The target was an HxlR family transcriptional regulator from Flavobacteriaceae, and the sequence used may represent a single domain of it. Its binding site was a mostly helical surface on which hydrophobic side chains lay among lysines and other polar residues.

Target sequence: MSLIGTKWKPLILFHLLEGGLRSGVLQKKILGISNKMFTQTVRELEKDGLITRTVFPVVPPKVEYRLSPRGKSLEAILRSLDKWGLEDCKK

Starting design, a 76-residue minibinder: MSIAEKRAMIEPIERIIGILWQQILRLLRELRQQRPGSPAFRRDRRRLIRALREFFYNLRAHARLVEQVYEAEAQQ

Modelled complex:
């Protein structure tokens, strides 16, 4: 994986924290990402088991991305550590 | 900041986010290899907490800048 692809993964994961997003909406959250890089990155995240892709059987097909259960557990761990650090600093 | 300055700030923030993401993943891996309560464990945990704060700060700043650029361009 290139360093360029590395920066796109956390950005995509961040925007999925509040719920699933249509592919076009998600891509727009990341200014300047090419269609090729977006497709590559979501494919890698799906392969990593961190997001799921849903294709709705409508015309034209609608594609939605969402955090997987494993992706949500990773987010919960990272958020818990962040919250714990804020409490520690307040001392 | 102008729209052009906001656009110019987006890529550096994305780079920082990527660097912090890799640092966080590395620190998580290292923590699993250390005894809880050891000096190395406590040091790495502190570094992880700091990296997480910077990570989320930059993610929020990035989201705000992107939104501001879209809003400003929509008014043109």
């Amino acid at each position: 994986m290139s360093l360029i692809g590395t920066k796109w993964k956390p950005l995509i994961l961040f925007h999925l924290l509040e719920g699933g997003l249509r592919s076009g909406v998600l891509q727009k959250k990341i200014l300047g990402i090419s269609n090729k890089m977006f497709t590559q990155t979501v494919r890698e995240l799906e392969k990593d088991g961190l997001i799921t892709r849903t294709v709705f059987p409508v015309v034209p097909p609608k594609v939605e991305y969402r955090l997987s259960p494993r992706g949500k557990s990773l987010e919960a761990i990272l958020r818990s550590l962040d919250k714990w650090g804020l409490e520690d600093c307040k001392k | 900041m102008s729209i052009a300055e906001k656009r110019a700030m987006i890529e550096p923030i994305e780079r920082i986010i990527g660097i912090l993401w890799q640092q966080i993943l590395r620190l998580l891996r290292e923590l699993r290899q250390q005894r809880p309560g050891s000096p190395a464990f406590r040091r790495d945990r502190r570094r992880l907490i700091r990296a997480l704060r910077e990570f989320f700060y930059n993610l929020r700043a990035h989201a705000r800048l992107v939104e501001q650029v879209y809003e400003a361009e929509a008014q043109q």

All structures and binding effects described here were predicted by computation, and none was measured in a laboratory.

Two binder helices formed the starting interface. On helix 1, E14 made a salt bridge with target K7, while I17 and W21 rested against target P10. Helix 2 ran from the target's C-terminal region, past target L11 and F14, to target K28 and L31. Each step applied one or more swaps to the binder that was the current lead and was compared with it.

Step 1 made the swap L59M on helix 2. Against the starting design, it likely lost on predicted binding. The leucine had packed against target L11 and F14, whereas the methionine variant could not be placed on the target with confidence. A longer, more flexible side chain may have fitted this hydrophobic patch less well.

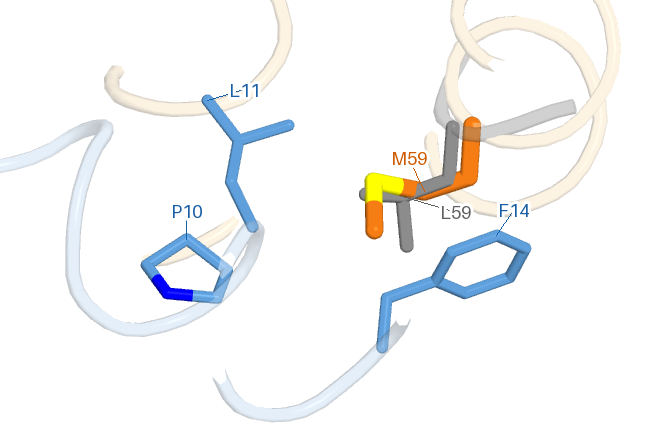
Binder swap L59M, with the old side chain in gray, the new one in orange, and target P10, L11 and F14 in blue. Here and below, any dashes link polar atoms that lie close in one sampled model; only those that persist from model to model count as bonds in the text.

Step 2 introduced E14A on helix 1, and the computed binding outlook was likely positive. The glutamate had touched target L11 and paired with target K7. Alanine kept contact with K7, and binder E11 took over the salt bridge. A small residue here may have left more room for the lysine without costing it a charge partner. This variant became the current lead.

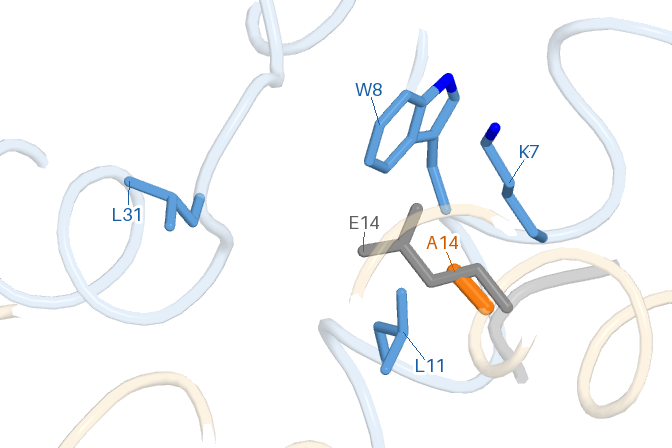
Binder swap E14A beside target K7, W8, L11 and L31.

In step 3, the helix 2 variant L52S was predicted to associate more readily than the current lead. Leucine had leaned on target L78, and serine instead hydrogen-bonded to that residue's backbone. A short polar side chain apparently suited a spot where the target's main chain was accessible. The swap was carried forward.

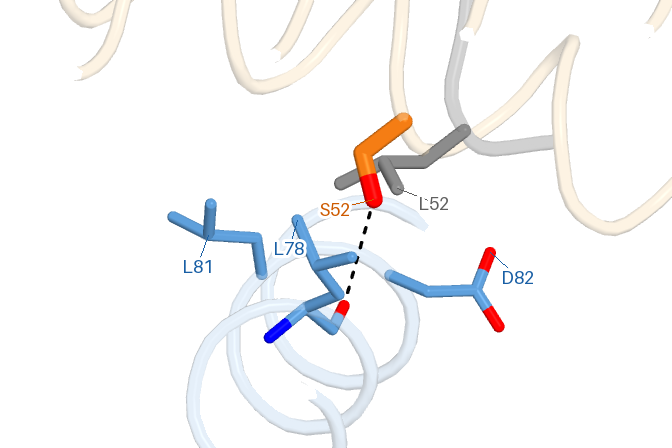
Binder swap L52S beside target L78, L81 and D82.

Step 4 combined E11R and Q22A on helix 1 with I49V on helix 2. Against the current lead, the set likely lost on modelled binding and was dropped. Binder position 11 gave up its salt bridge with target K7, and position 22 its contact with target T6. Valine retained the contact with target W84 and added G85, while binder W21 reached target L78. The helix 1 losses may have outweighed these gains, although no swap was tested alone.

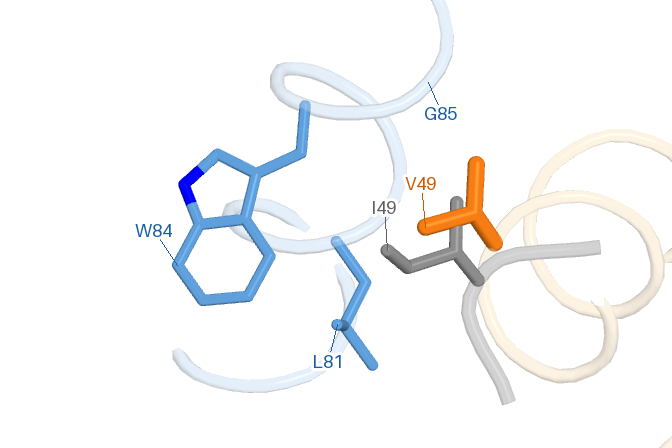
Binder swap I49V beside target L81, W84 and G85.

Step 5 placed F56D on helix 2, and the predicted binding outlook was strongly negative. Phenylalanine had lain against target L78 and R79, but aspartate found no lasting partner. Binder F55 picked up target L78, and binder R53 lost target G85. Giving up the ring's packing with no replacement interaction at that position probably explained the rejection.

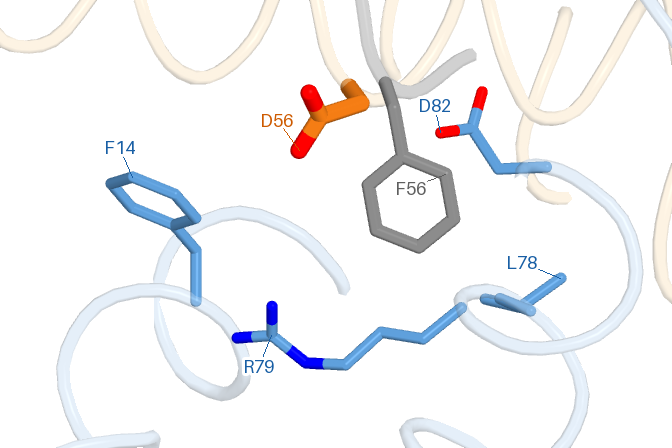
Binder swap F56D beside target F14, L78, R79 and D82.

In step 6, the helix 1 variant L28R was expected to associate less readily than the current lead, which was retained. Leucine had only grazed target L74, and arginine made fuller contact with it. Bringing a charged group toward a hydrophobic residue may have cost more than the extra packing returned.

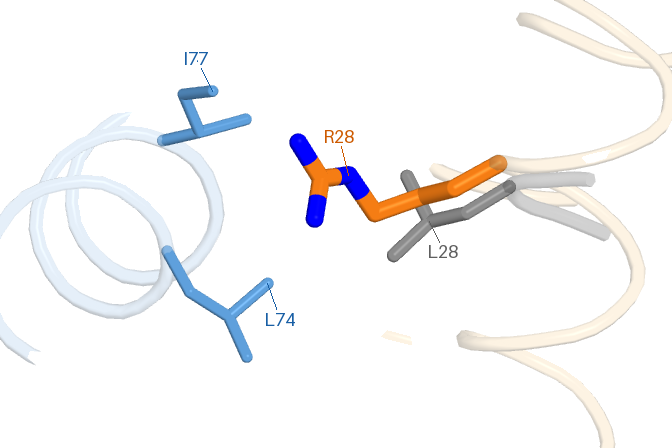
Binder swap L28R beside target L74 and I77.

Step 7 paired Q22E on helix 1 with F55L on helix 2. Against the current lead, the pair likely won on predicted binding, and both swaps were kept. Glutamate preserved the contact with target T6 and added a hydrogen bond to it, while the smaller leucine largely withdrew from target P10. Binder I17, I49 and F56 gained contacts with target L11, G85 and F14, respectively, and binder W21 lost target L74. The benefit could have come from the hydrogen bond, a resettling of the helices, or both.

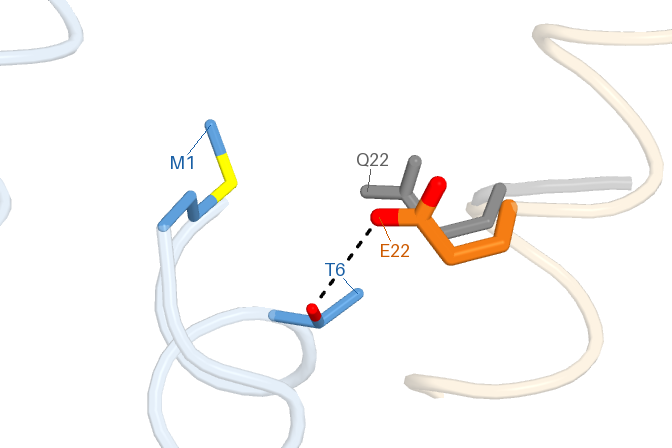
Binder swap Q22E beside target M1 and T6.

Step 8 tested E11I on helix 1, with a computed binding outlook that was likely neutral. The salt bridge with target K7 disappeared, and isoleucine made no consistent contact. Binder I10 and I49 also lost target L31 and G85, respectively. The tie suggested that the salt bridge contributed little by itself. The current lead kept E11.

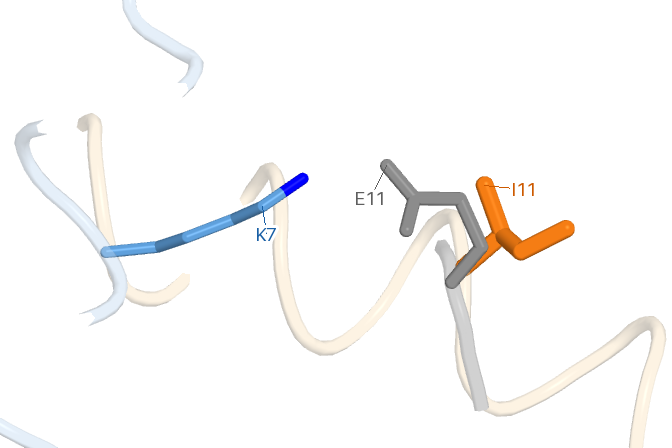
Binder swap E11I beside target K7.

In step 9, a variant carrying R45F, I49K and R53H on helix 2 was predicted to associate about as readily as the current lead. Both arginines had only skimmed the target. Binder F45 now met target L81, and binder H53 hydrogen-bonded to target D82 and rested on G85 and L86. Binder position 49 exchanged target L81 and G85 for W84 and a salt bridge with D88. Elsewhere, binder S52 gained target L81 and binder L59 lost target P10. The added contacts brought no evident net benefit, and the set was not adopted.

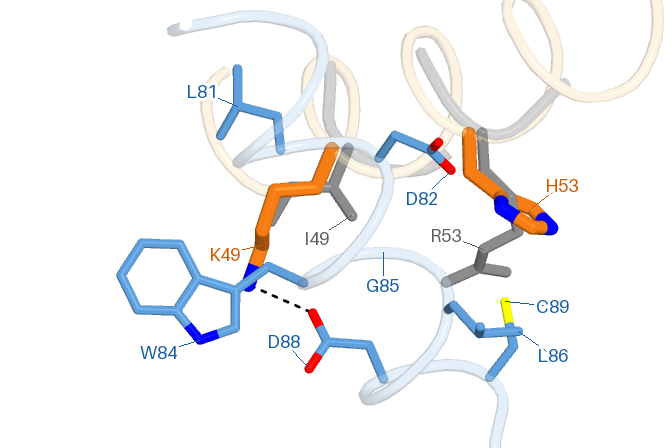
Binder swaps R53H and I49K beside target L81, D82, W84, G85, L86 and D88.

Step 10 made the swap G18Q on helix 1. Against the current lead, it likely lost on modelled binding and was discarded. Glycine had sat just within reach of target T6 and K7. Glutamine pressed against both, but binder I17 lost target L11 and binder I49 lost target G85. The added bulk may have kept the binder from seating closely.

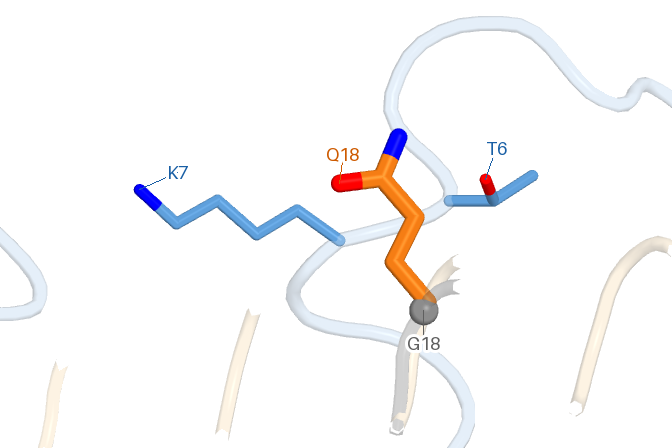
Binder swap G18Q beside target T6 and K7.

Step 11 combined F56R and H62S on helix 2, and the predicted binding outlook was strongly negative. Arginine formed a salt bridge with target D82 in place of the ring's contacts with target F14, L78 and R79. Serine scarcely reached target L11, which histidine had covered. The charge pair apparently could not repay the packing lost at two positions, and neither swap was kept.

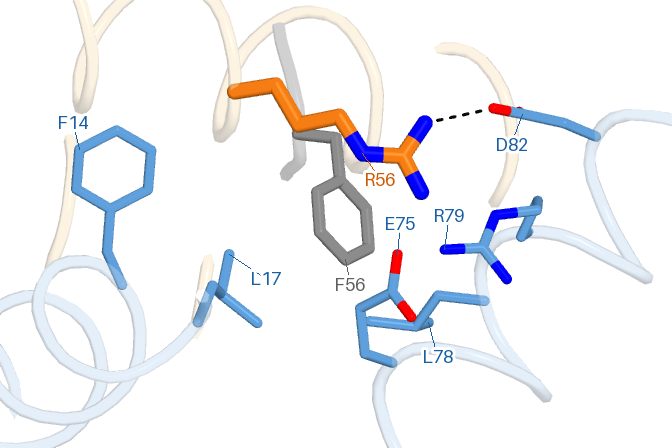
Binder swap F56R beside target F14, L78, R79 and D82.

In step 12, a variant with G18V on helix 1 and R45A and F56H on helix 2 was expected to associate far less readily than the current lead. It yielded no reliable bound arrangement and was set aside. Crowding near target T6 and K7, or weaker packing against target F14, L78 and R79, was plausible, whereas binder R45 had only brushed target D88. The individual effects could not be separated.

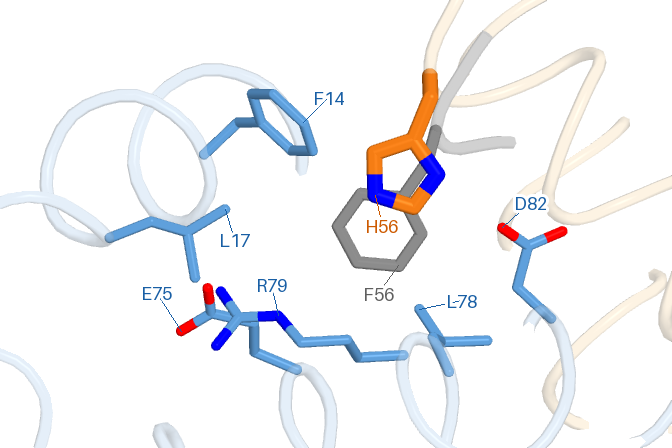
Binder swap F56H beside target F14, L78, R79 and D82.

Step 13 introduced L59V on helix 2. Against the current lead, it likely lost heavily on predicted binding. Leucine had spanned target P10, L11 and F14, while valine reached only F14, and binder I49 lost target G85. Valine, one carbon smaller and branched closer to the backbone, seemed too short to fill the patch, and leucine stayed.

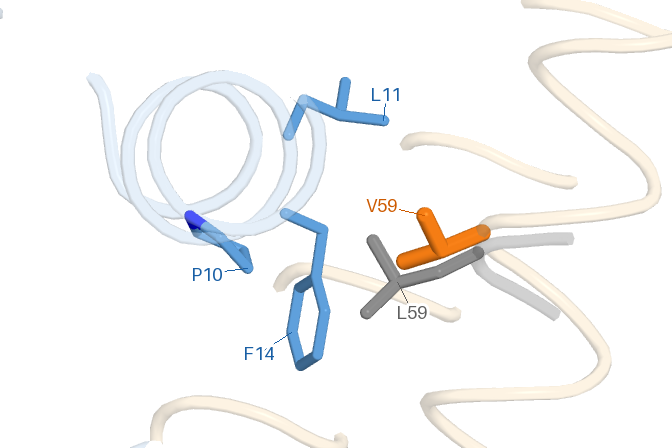
Binder swap L59V beside target P10, L11 and F14.

Step 14 joined R7L on helix 1 with F56M and L59D on helix 2, and the computed binding outlook was strongly negative. Binder R7 had touched target L31, and binder F56 and L59 had together covered target P10, L11, F14, L78 and R79. No dependable complex emerged, and the variant was dropped. A carboxylate facing the hydrophobic patch was a plausible cause, although L59D was not examined separately.

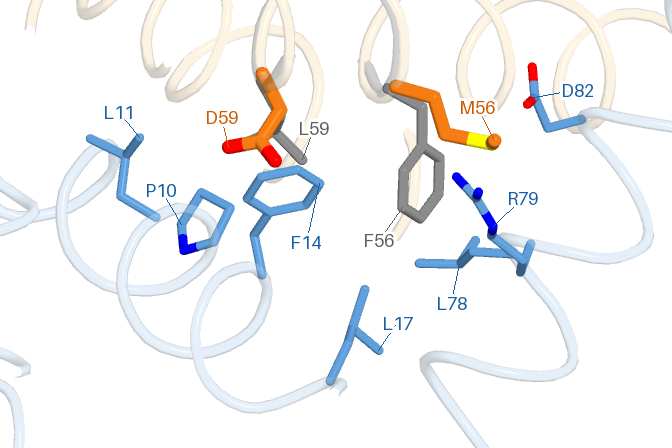
Binder swaps F56M and L59D, overlaid on the earlier design's pose, beside target P10, L11, F14, L78 and R79.

In step 15, a variant with A14T on helix 1 and L59F on helix 2 was predicted to associate less readily than the current lead, and it was not retained. Threonine kept target K7 and added W8. Phenylalanine kept target L11 and F14 but traded P10 for H15. Binder W21 and L55 gained target L74 and F14, respectively, while binder I10 and R60 lost target L31 and F14. Either larger side chain may have disturbed an already close fit.

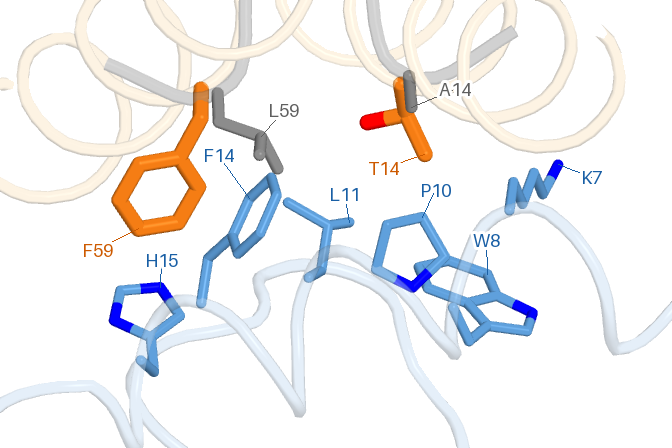
Binder swaps L59F and A14T beside target K7, W8, P10, L11, F14 and H15.

Step 16 tested I49K alone on helix 2. Against the current lead, it likely tied on modelled binding. Lysine lay against target W84 instead of L81 and G85, without the salt bridge seen in step 9. The position appeared tolerant, perhaps because lysine's aliphatic stem could still pack, and isoleucine remained.

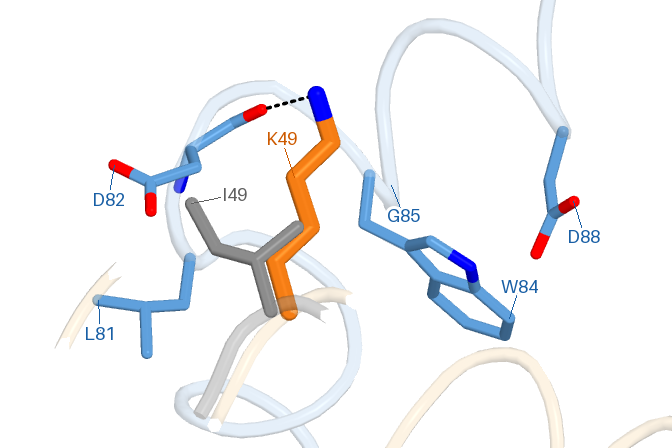
Binder swap I49K beside target L81, W84, G85 and D88.

Step 17 combined I10V on helix 1 with R53H and F56N on helix 2. The predicted binding outlook was likely positive, and all three were kept. Valine preserved the contact with target L31, and position 53 exchanged marginal contacts with target D82, G85 and L86 for one with S80. Asparagine gave up the ring's contact with target F14 but hydrogen-bonded to the backbone of target L78 and rested against R79 and S80. The hydrogen bond from binder S52 moved from the backbone of target L78 to that of I77, which binder I24 and L28 also engaged. Binder L48 and I49 lost target L81 and G85. Unlike aspartate, asparagine could donate a side-chain hydrogen bond, which may have supported this rearrangement, but no single swap could be credited.

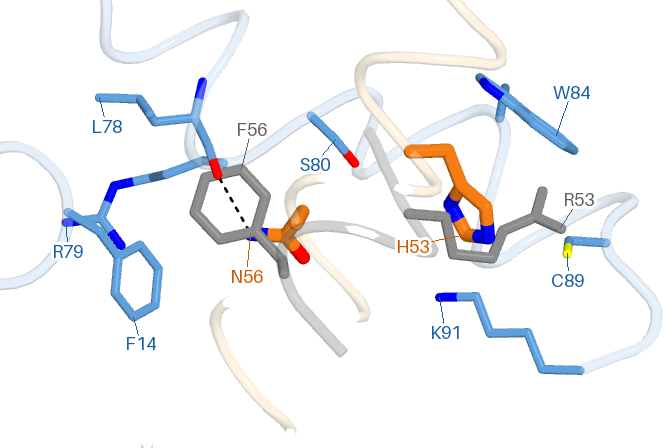
Binder swaps F56N and R53H beside target F14, L78, R79 and S80.

The step 17 variant was the best design overall. It carried I10V, E14A, Q22E, L52S, R53H, F55L and F56N, had a confidently modelled interface, and was predicted to bind far better than the starting design.

Final design: MSIAEKRAMVEPIARIIGILWEQILRLLRELRQQRPGSPAFRRDRRRLIRASHELNYNLRAHARLVEQVYEAEAQQ

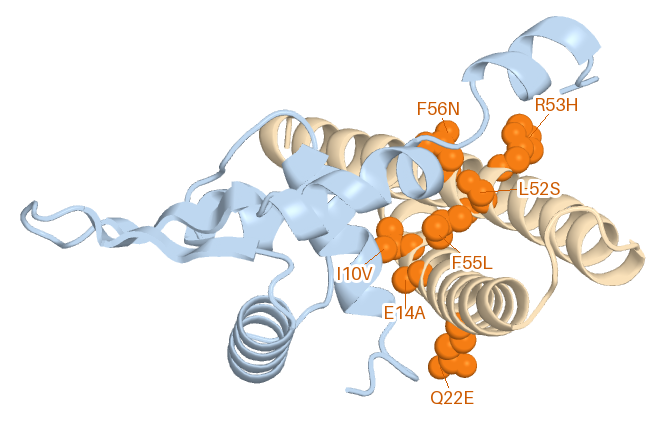
The whole final complex, with the target in pale blue, the binder in pale orange, and side chains that differ from the start as orange spheres.

Taken together, the predictions favored a binder that covered target P10, L11, L13 and F14 with closely fitting, largely hydrophobic side chains, supplied by binder I17, W21, L59 and H62. Leucine at position 59 outperformed both methionine and valine. On one flank, binder R7, V10, V66 and Y70 gathered around target L31, and Y70 hydrogen-bonded to the backbone of target K28. On the other, the favored design set hydrophobic I24 and L28 against target I77 and offered short, neutral hydrogen-bonding side chains, S52 and N56, to the backbone of target I77 and L78. Near target T6 and K7, small residues were preferred at binder positions 14 and 18.

The predictions argued against added bulk at those two positions, arginine at binder position 28, a charged residue at 56, and the tested departures from leucine at 59, although some of this evidence came from combined swaps. Salt bridges with target K7 or D88 appeared to matter less to predicted binding than close hydrophobic fit and hydrogen bonds to the target's backbone.